User: I have a nanobody design against a toxin from Bacteroidota.

Target: MSKYIILNSANKDLNEIWEYTFNKWSIAQADKYYNSLIDCIQKLADNPKVGKNYDKVEPKLLGFKFGRHIIFYESIENSTIEINRILHESMDLKNRLKK

Starting binder: EVQLLESGGGEVQPGGSLRLSCAASGFTDTILLMSWYRQAPGKQREWVSTIYLNGKTRYAESVKGRFTISRDNAKNTLYLQMSSLRAEDTAVYYCAANTNGKGMAMLDDEGSYDYWGQGTLVTVKP

Here is the predicted structure of the unmutated complex.
Amino acid sequence: MSKYIILNSANKDLNEIWEYTFNKWSIAQADKYYNSLIDCIQKLADNPKVGKNYDKVEPKLLGFKFGRHIIFYESIENSTIEINRILHESMDLKNRLKK
Amino acid sequence: EVQLLESGGGEVQPGGSLRLSCAASGFTDTILLMSWYRQAPGKQREWVSTIYLNGKTRYAESVKGRFTISRDNAKNTLYLQMSSLRAEDTAVYYCAANTNGKGMAMLDDEGSYDYWGQGTLVTVKP
């Protein structure tokens, strides 16, 4: 299994997604969705080429839709990806992906 | 045996500069991440900066624009060029390394790093 690095910003996104899901449904649904996101990230690390190219937003940026969110990442080397943000698909991506 | 050895710490006046070094030896695995952490007296150790094997860098917001991390892969040496130093930069600075393993890592999670140096003291003082 390949390695992935979660930036602090992406970890904050994950925590906010967990809290939203918990408040709207339940702890069980929040845990399930969170774990599904983590499983998806691992699959992206194993095959980074499946992501859509978002280089018009940021150079070398890739995105993969999972549920209502897009996982934004960059390939560092063949076996490692950096997870930059995990944003709801309806968000203003240019503003949210700055820094 | 694997070792990380920091050097270059010392006393400096506010606004001054220092360059820290961290020599890595004994590694048989590729070092994917090299990072600087720091611990001020009475505080928790905090992440400062990371450089990836491919040269990409990340910085804590408190040092962005003032510190520059670099690495010499041929020498297995990590550097931290510190400029515009402030009193709040006074700390013991630690070198940390993650090898190319499996699973998740976070730059600002100490548990993500397999190897640590002993630290070098930086004191910013009038």
């Amino acid at each position: 299994m390949s390695k992935y690095i979660i930036l602090n910003s992406a970890n904050k996104d994950l925590n906010e997604i967990w809290e939203y899901t918990f408040n709207k449904w339940s702890i069980a649904q929040a845990d399930k969705y969170y774990n599904s996101l983590i499983d998806c990230i691992q699959k992206l690390a194993d095959n980074p080429k499946v992501g859509k190219n978002y280089d018009k937003v940021e150079p070398k940026l890739l995105g993969f839709k999972f549920g209502r969110h897009i996982i934004f990442y960059e390939s560092i080397e063949n076996s490692t990806i950096e997870i930059n943000r995990i944003l709801h698909e309806s968000m203003d991506l240019k503003n949210r992906l700055k820094k | 045996e694997v070792q990380l050895l920091e050097s270059g710490g010392g006393e400096v006046q506010p606004g001054g500069s220092l360059r820290l070094s961290c020599a890595a030896s004994g590694f048989t695995d590729t070092i994917l991440l090299m990072s600087w952490y720091r611990q001020a007296p009475g505080k928790q150790r905090e992440w400062v900066s990371t450089i990836y094997l491919n040269g990409k860098t990340r910085y804590a917001e408190s040092v962005k624009g003032r510190f520059t991390i670099s690495r010499d892969n041929a020498k297995n040496t990590l550097y931290l060029q510190m400029s515009s130093l402030r009193a709040e930069d006074t700390a013991v600075y630690y070198c940390a390394a993650n090898t190319n393993g499996k699973g998740m890592a976070m730059l600002d999670d100490e548990g993500s790093y397999d190897y640590w140096g002993q630290g070098t003291l930086v004191t910013v003082k009038p």

How does it sit?

Advisor: Numbering each chain sequentially, the binder's CDR3 runs along a target strand, with G103 and A105 forming backbone hydrogen bonds to target Y4, and A105 also to I6. Binder L33, Y52 and L107 gather around target I5. In CDR2, Y52, K56 and R58 make polar contacts with target E82, and K56 also pairs with target E74.

All structures and outcomes here are computed predictions, not measurements. Each candidate is made from, and compared with, the best design so far: the template.

User: Does binding get worse or better with M104->L/L107->W?

Advisor: Much worse, most likely. Binder M104 lies against target Y4 and I6, and L107 against target I5, but the candidate has no reliable placement. Both replacements are hydrophobic, so shape may be the problem.

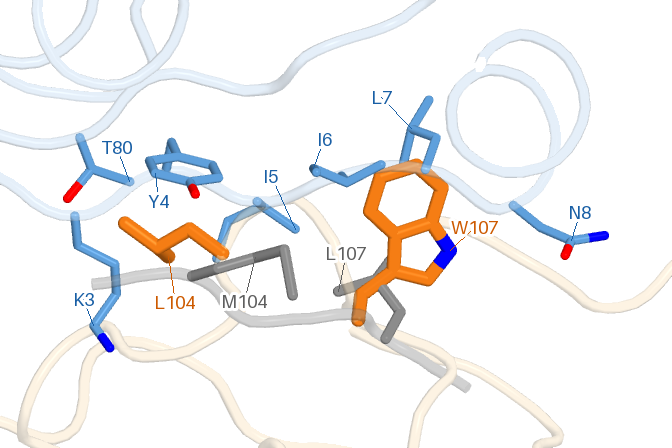
M104->L/L107->W near target Y4, I5 and I6, with old side chains gray, new ones orange and target residues blue. Throughout, dashed lines are the polar contacts of just the one model drawn; the text counts only contacts that most of the models share.

User: Should T99->N/G103->Y/M106->S be avoided?

Advisor: Yes, predicted binding drops sharply, with no convincing fit. In the template, T99 grazes target K3, G103 bonds to target Y4 and M106 rests on target N11. Tyrosine could crowd the strand and serine fall short, but their effects aren't separated.

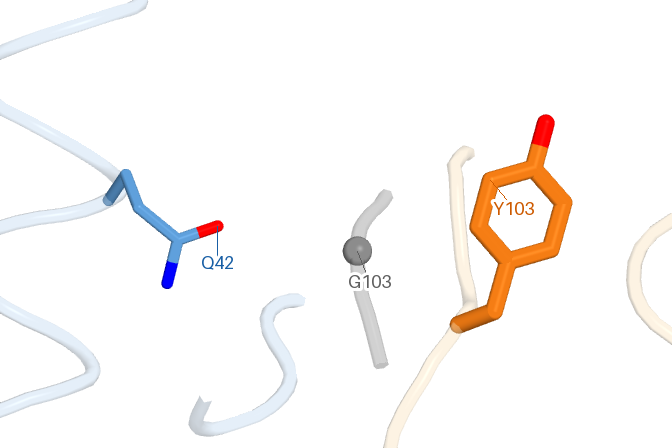
G103->Y beside target Q42.

User: Does N54->Y/R58->N/K102->W reduce affinity?

Advisor: Yes, predicted affinity falls greatly. Binder N54 bonds to the target's I76 backbone, R58 pairs with target E82, and K102 skims target M1 and K3. The candidate finds no dependable position, perhaps through added bulk or a missing salt bridge.

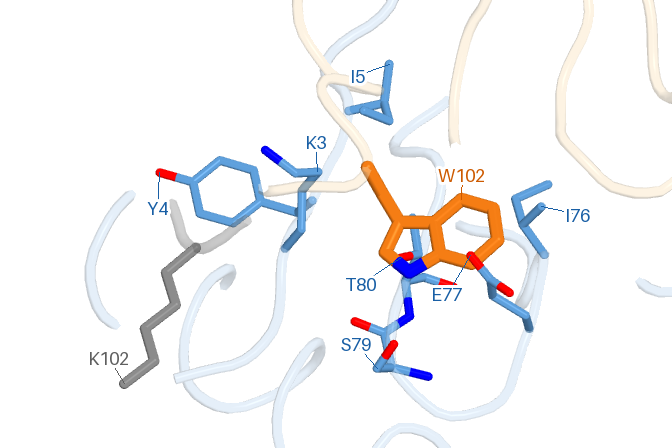
K102->W, with target residues including K3, Y4 and I5.

User: In what direction, if any, would N98->V move binding?

Advisor: Upward, in the prediction, making this the template. Binder N98 hardly reaches target K3, whereas valine packs against it, plausibly suiting lysine's hydrocarbon stem. Binder G101 gains a backbone bond to that lysine. Binder L53 and N54 now touch target N78 and E77 respectively, though N54 loses its bond to target I76.

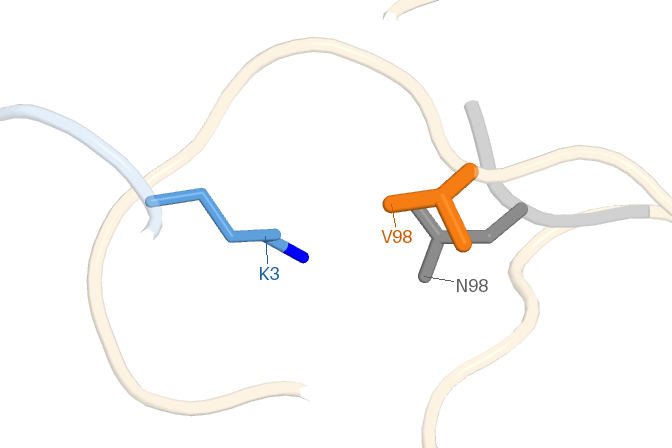
N98->V beside target K3.

User: Does G103->Y alone cost us anything?

Advisor: Yes, much of the predicted binding is lost, along with any clear placement. The backbone of binder G103 bonds to target Y4 and Q42, an approach that probably leaves no room for a ring. This change could suffice to explain the earlier loss involving it.

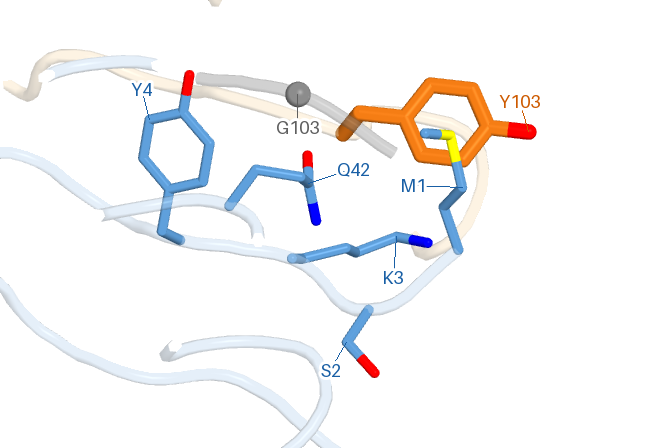
G103->Y among target S2, K3, Y4 and Q42.

User: Verdict on N100->P/A105->V?

Advisor: Beneficial, as modelled, and both join the template. Binder V105 keeps alanine's backbone bonds and adds packing against target K3 and I5, in keeping with valine's preference for strands. Binder P100 brushes target K3, where asparagine has no steady contact, and may stiffen the loop. Either change could be responsible.

Target K3 also gains a hydrogen bond from the binder's T99 backbone and a salt bridge from binder D114. Binder R58 reaches target L7, while Y52 and L53 let go of target I5 and N78.

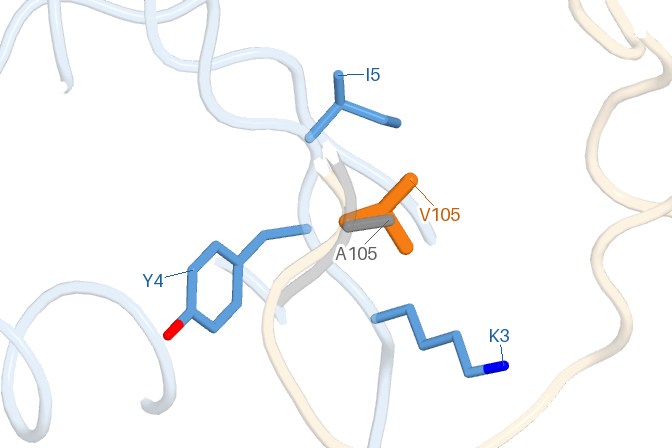
A105->V beside target K3, Y4 and I5.

User: Is binding worse or better with V98->D/T99->D/K102->E?

Advisor: Far worse, most likely, with no trustworthy arrangement. Binder V98 and T99 engage target K3, and K102 leans on target M1. Acids near a lysine sound attractive, but here they may sacrifice packing and repel each other.

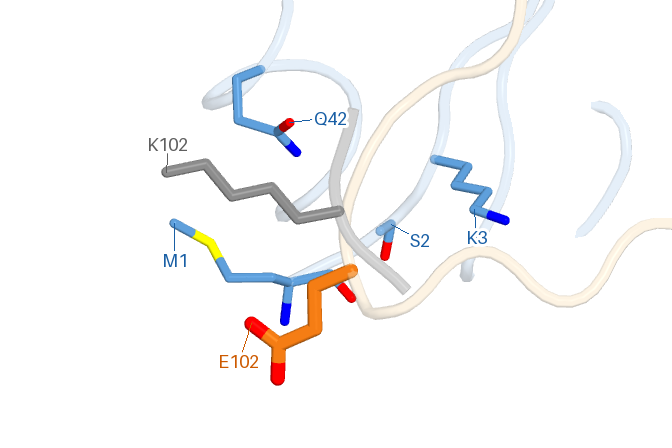
K102->E near target M1, S2, K3 and Q42.

User: Should G101->N be avoided?

Advisor: Yes, computed binding drops steeply and the placement becomes uncertain. Binder G101 bonds backbone to backbone with target K3. That may require a bend or a close approach that glycine allows and asparagine hinders.

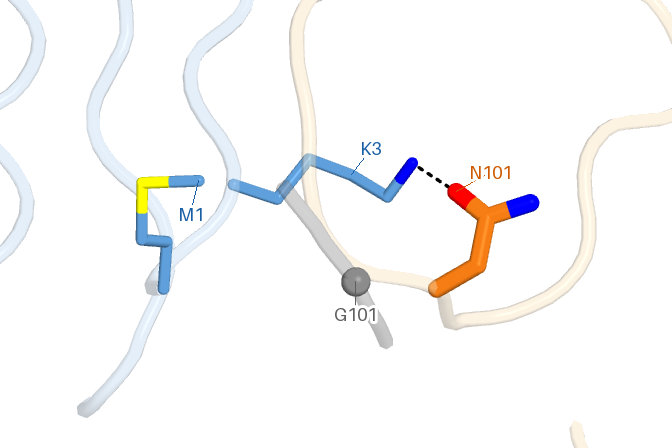
G101->N beside target M1 and K3.

User: Does L33->T/V105->T/S112->D reduce affinity?

Advisor: Yes, a large reduction is expected, and no clear fit emerges. Binder L33 and V105 cover target I5, while S112 only grazes target K3. Threonines would bring hydroxyls into a hydrophobic patch, a possible cause that isn't isolated here.

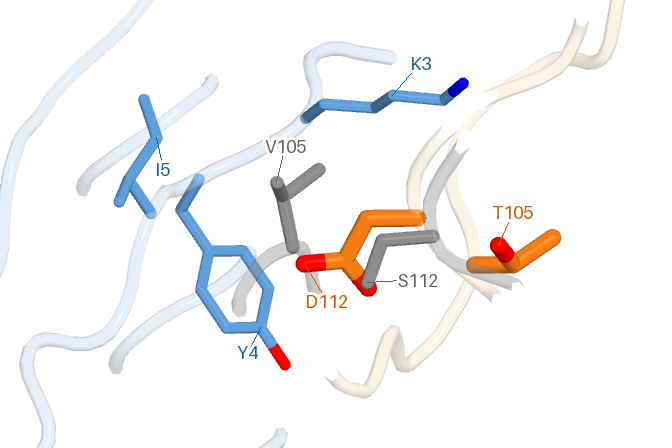
V105->T/S112->D near target K3, Y4 and I5.

User: Which way, if any, would T99->V move binding?

Advisor: Predicted binding stays about level, so the template keeps T99. Both residues bond to target K3 through their backbone, which probably makes threonine's hydroxyl dispensable.

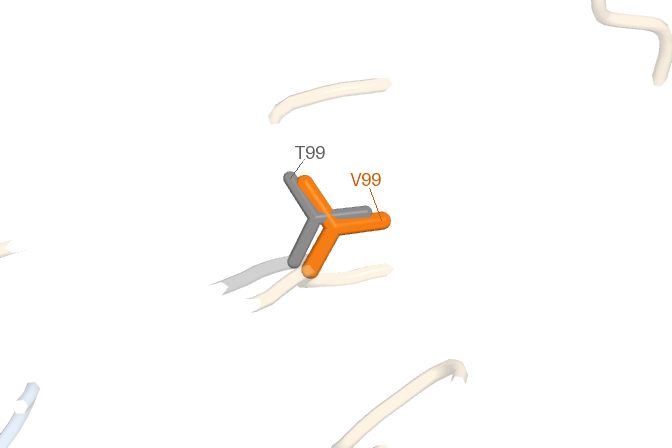
T99->V in the binder.

User: Does L33->K/G103->D/D114->S cost us anything?

Advisor: Yes, predicted binding suffers heavily, leaving no credible placement. The changes put charge where binder L33 meets target I5, add a side chain where G103 meets target Y4 and Q42, and remove the acid paired with target K3. Any could contribute.

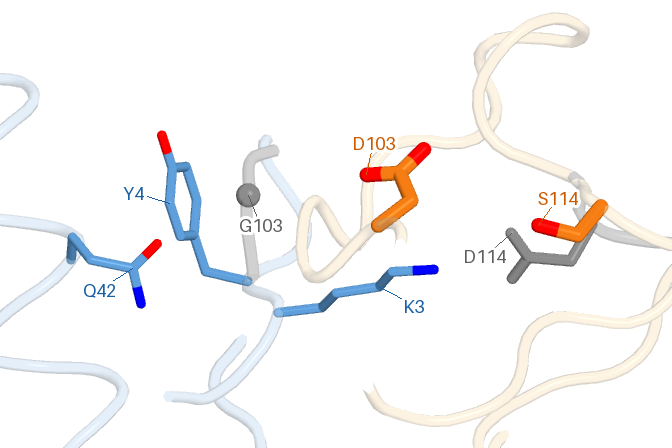
G103->D/D114->S near target K3, Y4 and Q42.

User: Verdict on Y52->F?

Advisor: Strongly detrimental, by prediction. The ring still touches target I76 and picks up I5, but loses its packing and hydrogen bond with target E82. Since only a hydroxyl is removed, that bond appears to matter more than the added hydrophobic contact.

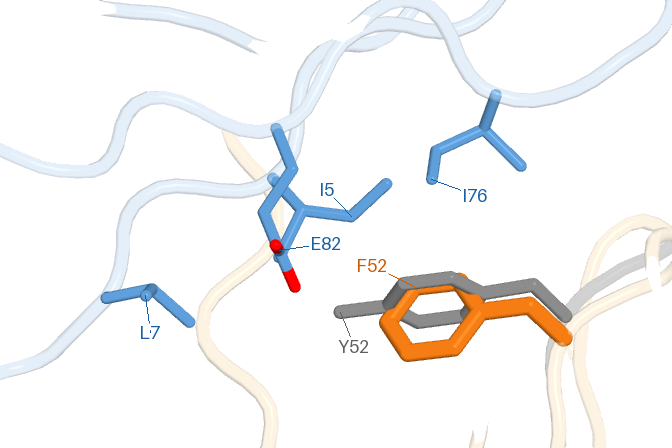
Y52->F among target I5, L7, I76 and E82.

User: Does binding get worse or better with G101->W/G103->Y?

Advisor: Much worse, most likely, with no settled fit. Both binder glycines bond to the target backbone, at K3 and Y4. Large rings presumably obstruct this, consistent with the losses on replacing either glycine alone.

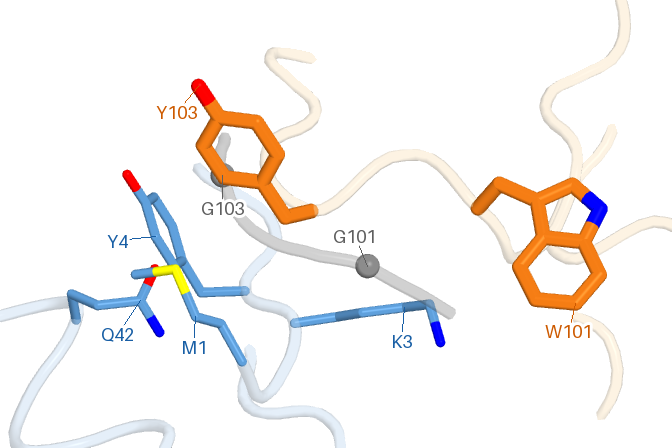
G101->W/G103->Y near target M1, K3, Y4 and Q42.

User: Should M106->F be avoided?

Advisor: Yes, modelled binding drops a long way. Phenylalanine keeps methionine's contact with target N11 and adds I6, and binder Y52 regains target I5. However, binder G103 loses its bond to target Q42, and N54 its packing on target I76. The rigid ring may shift the binder, though the contacts don't readily explain so large a loss.

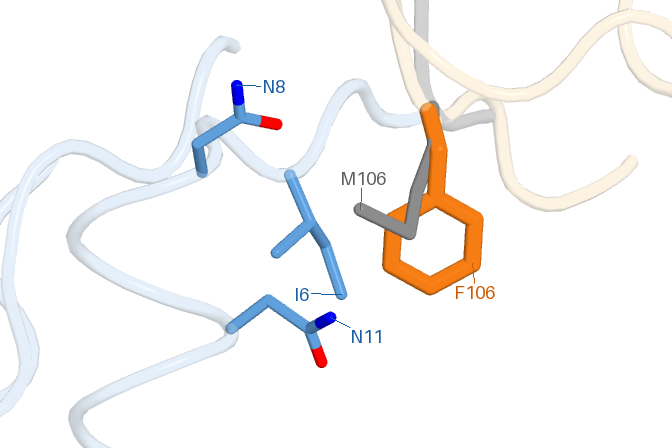
M106->F beside target I6, N8 and N11.

User: Does T30->R/L53->I/K102->R reduce affinity?

Advisor: No, it raises predicted affinity, and all three enter the template. Binder T30 has no steady partner, whereas R30 forms a salt bridge with target E77, which I53 touches just as leucine does. Binder R102 keeps target M1 and adds Q42, and G103 gains a backbone bond to target S2. Arginine's reach plausibly helps, though no single change can claim the gain.

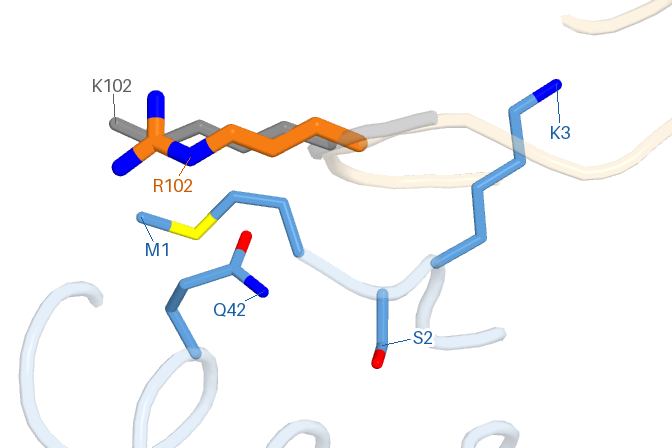
K102->R near target M1, S2, K3 and Q42.

User: In what direction would R30->H/N54->W/R58->Q move binding?

Advisor: Steeply downward, as computed, with no reliable placement. Binder R30 and R58 pair with target E77 and E82, while N54 bonds to the target's I76 backbone in this template. Largely neutral histidine and neutral glutamine would forfeit the salt bridges, and tryptophan may not fit.

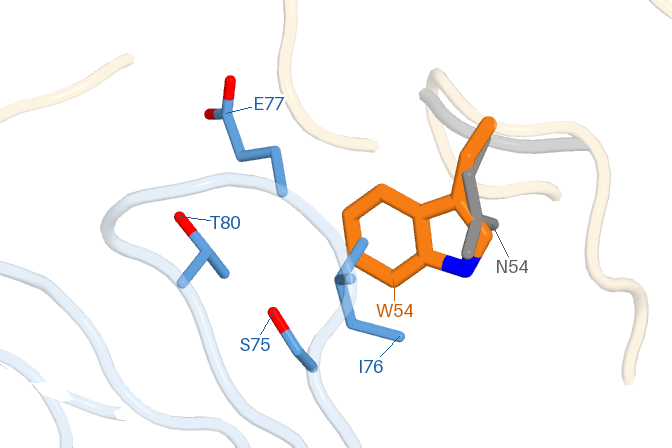
N54->W near target S75, I76, E77 and T80.

User: Which design ranks best overall?

Advisor: The one carrying T30->R/L53->I/N98->V/N100->P/K102->R/A105->V. Its interface is confidently modelled, and it is predicted to bind far better than the start.

Sequence: EVQLLESGGGEVQPGGSLRLSCAASGFTDRILLMSWYRQAPGKQREWVSTIYINGKTRYAESVKGRFTISRDNAKNTLYLQMSSLRAEDTAVYYCAAVTPGRGMVMLDDEGSYDYWGQGTLVTVKP

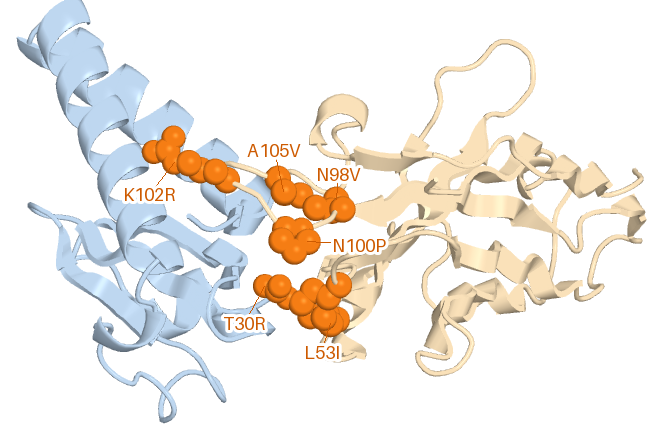
The final complex, with the target pale blue, the binder pale orange and side chains that differ from the start as orange spheres.

User: What does this target want from a binder?

Advisor: The predictions favor a CDR3 backbone paired with target S2, K3, Y4 and I6, with glycines at binder positions 101 and 103. Hydrophobic side chains surround that pairing: binder L33, V105 and L107 on target I5, M104 on target Y4 and I6, and L32, V98 and V105 on target K3, whose charge is met by binder D114. Against target N11, flexible methionine at binder position 106 is preferred to phenylalanine.

They also favor positive charges facing the target's acids: binder R30 for target E77, K56 for target E74 and E82, and R58 for target E82, which also accepts the hydrogen bond from binder Y52.

The clearest things to avoid are replacing either glycine, removing the Y52 hydroxyl and putting phenylalanine at 106. Making the hydrophobic patch polar or removing salt bridges also looks unfavorable, though that evidence comes only from combined changes.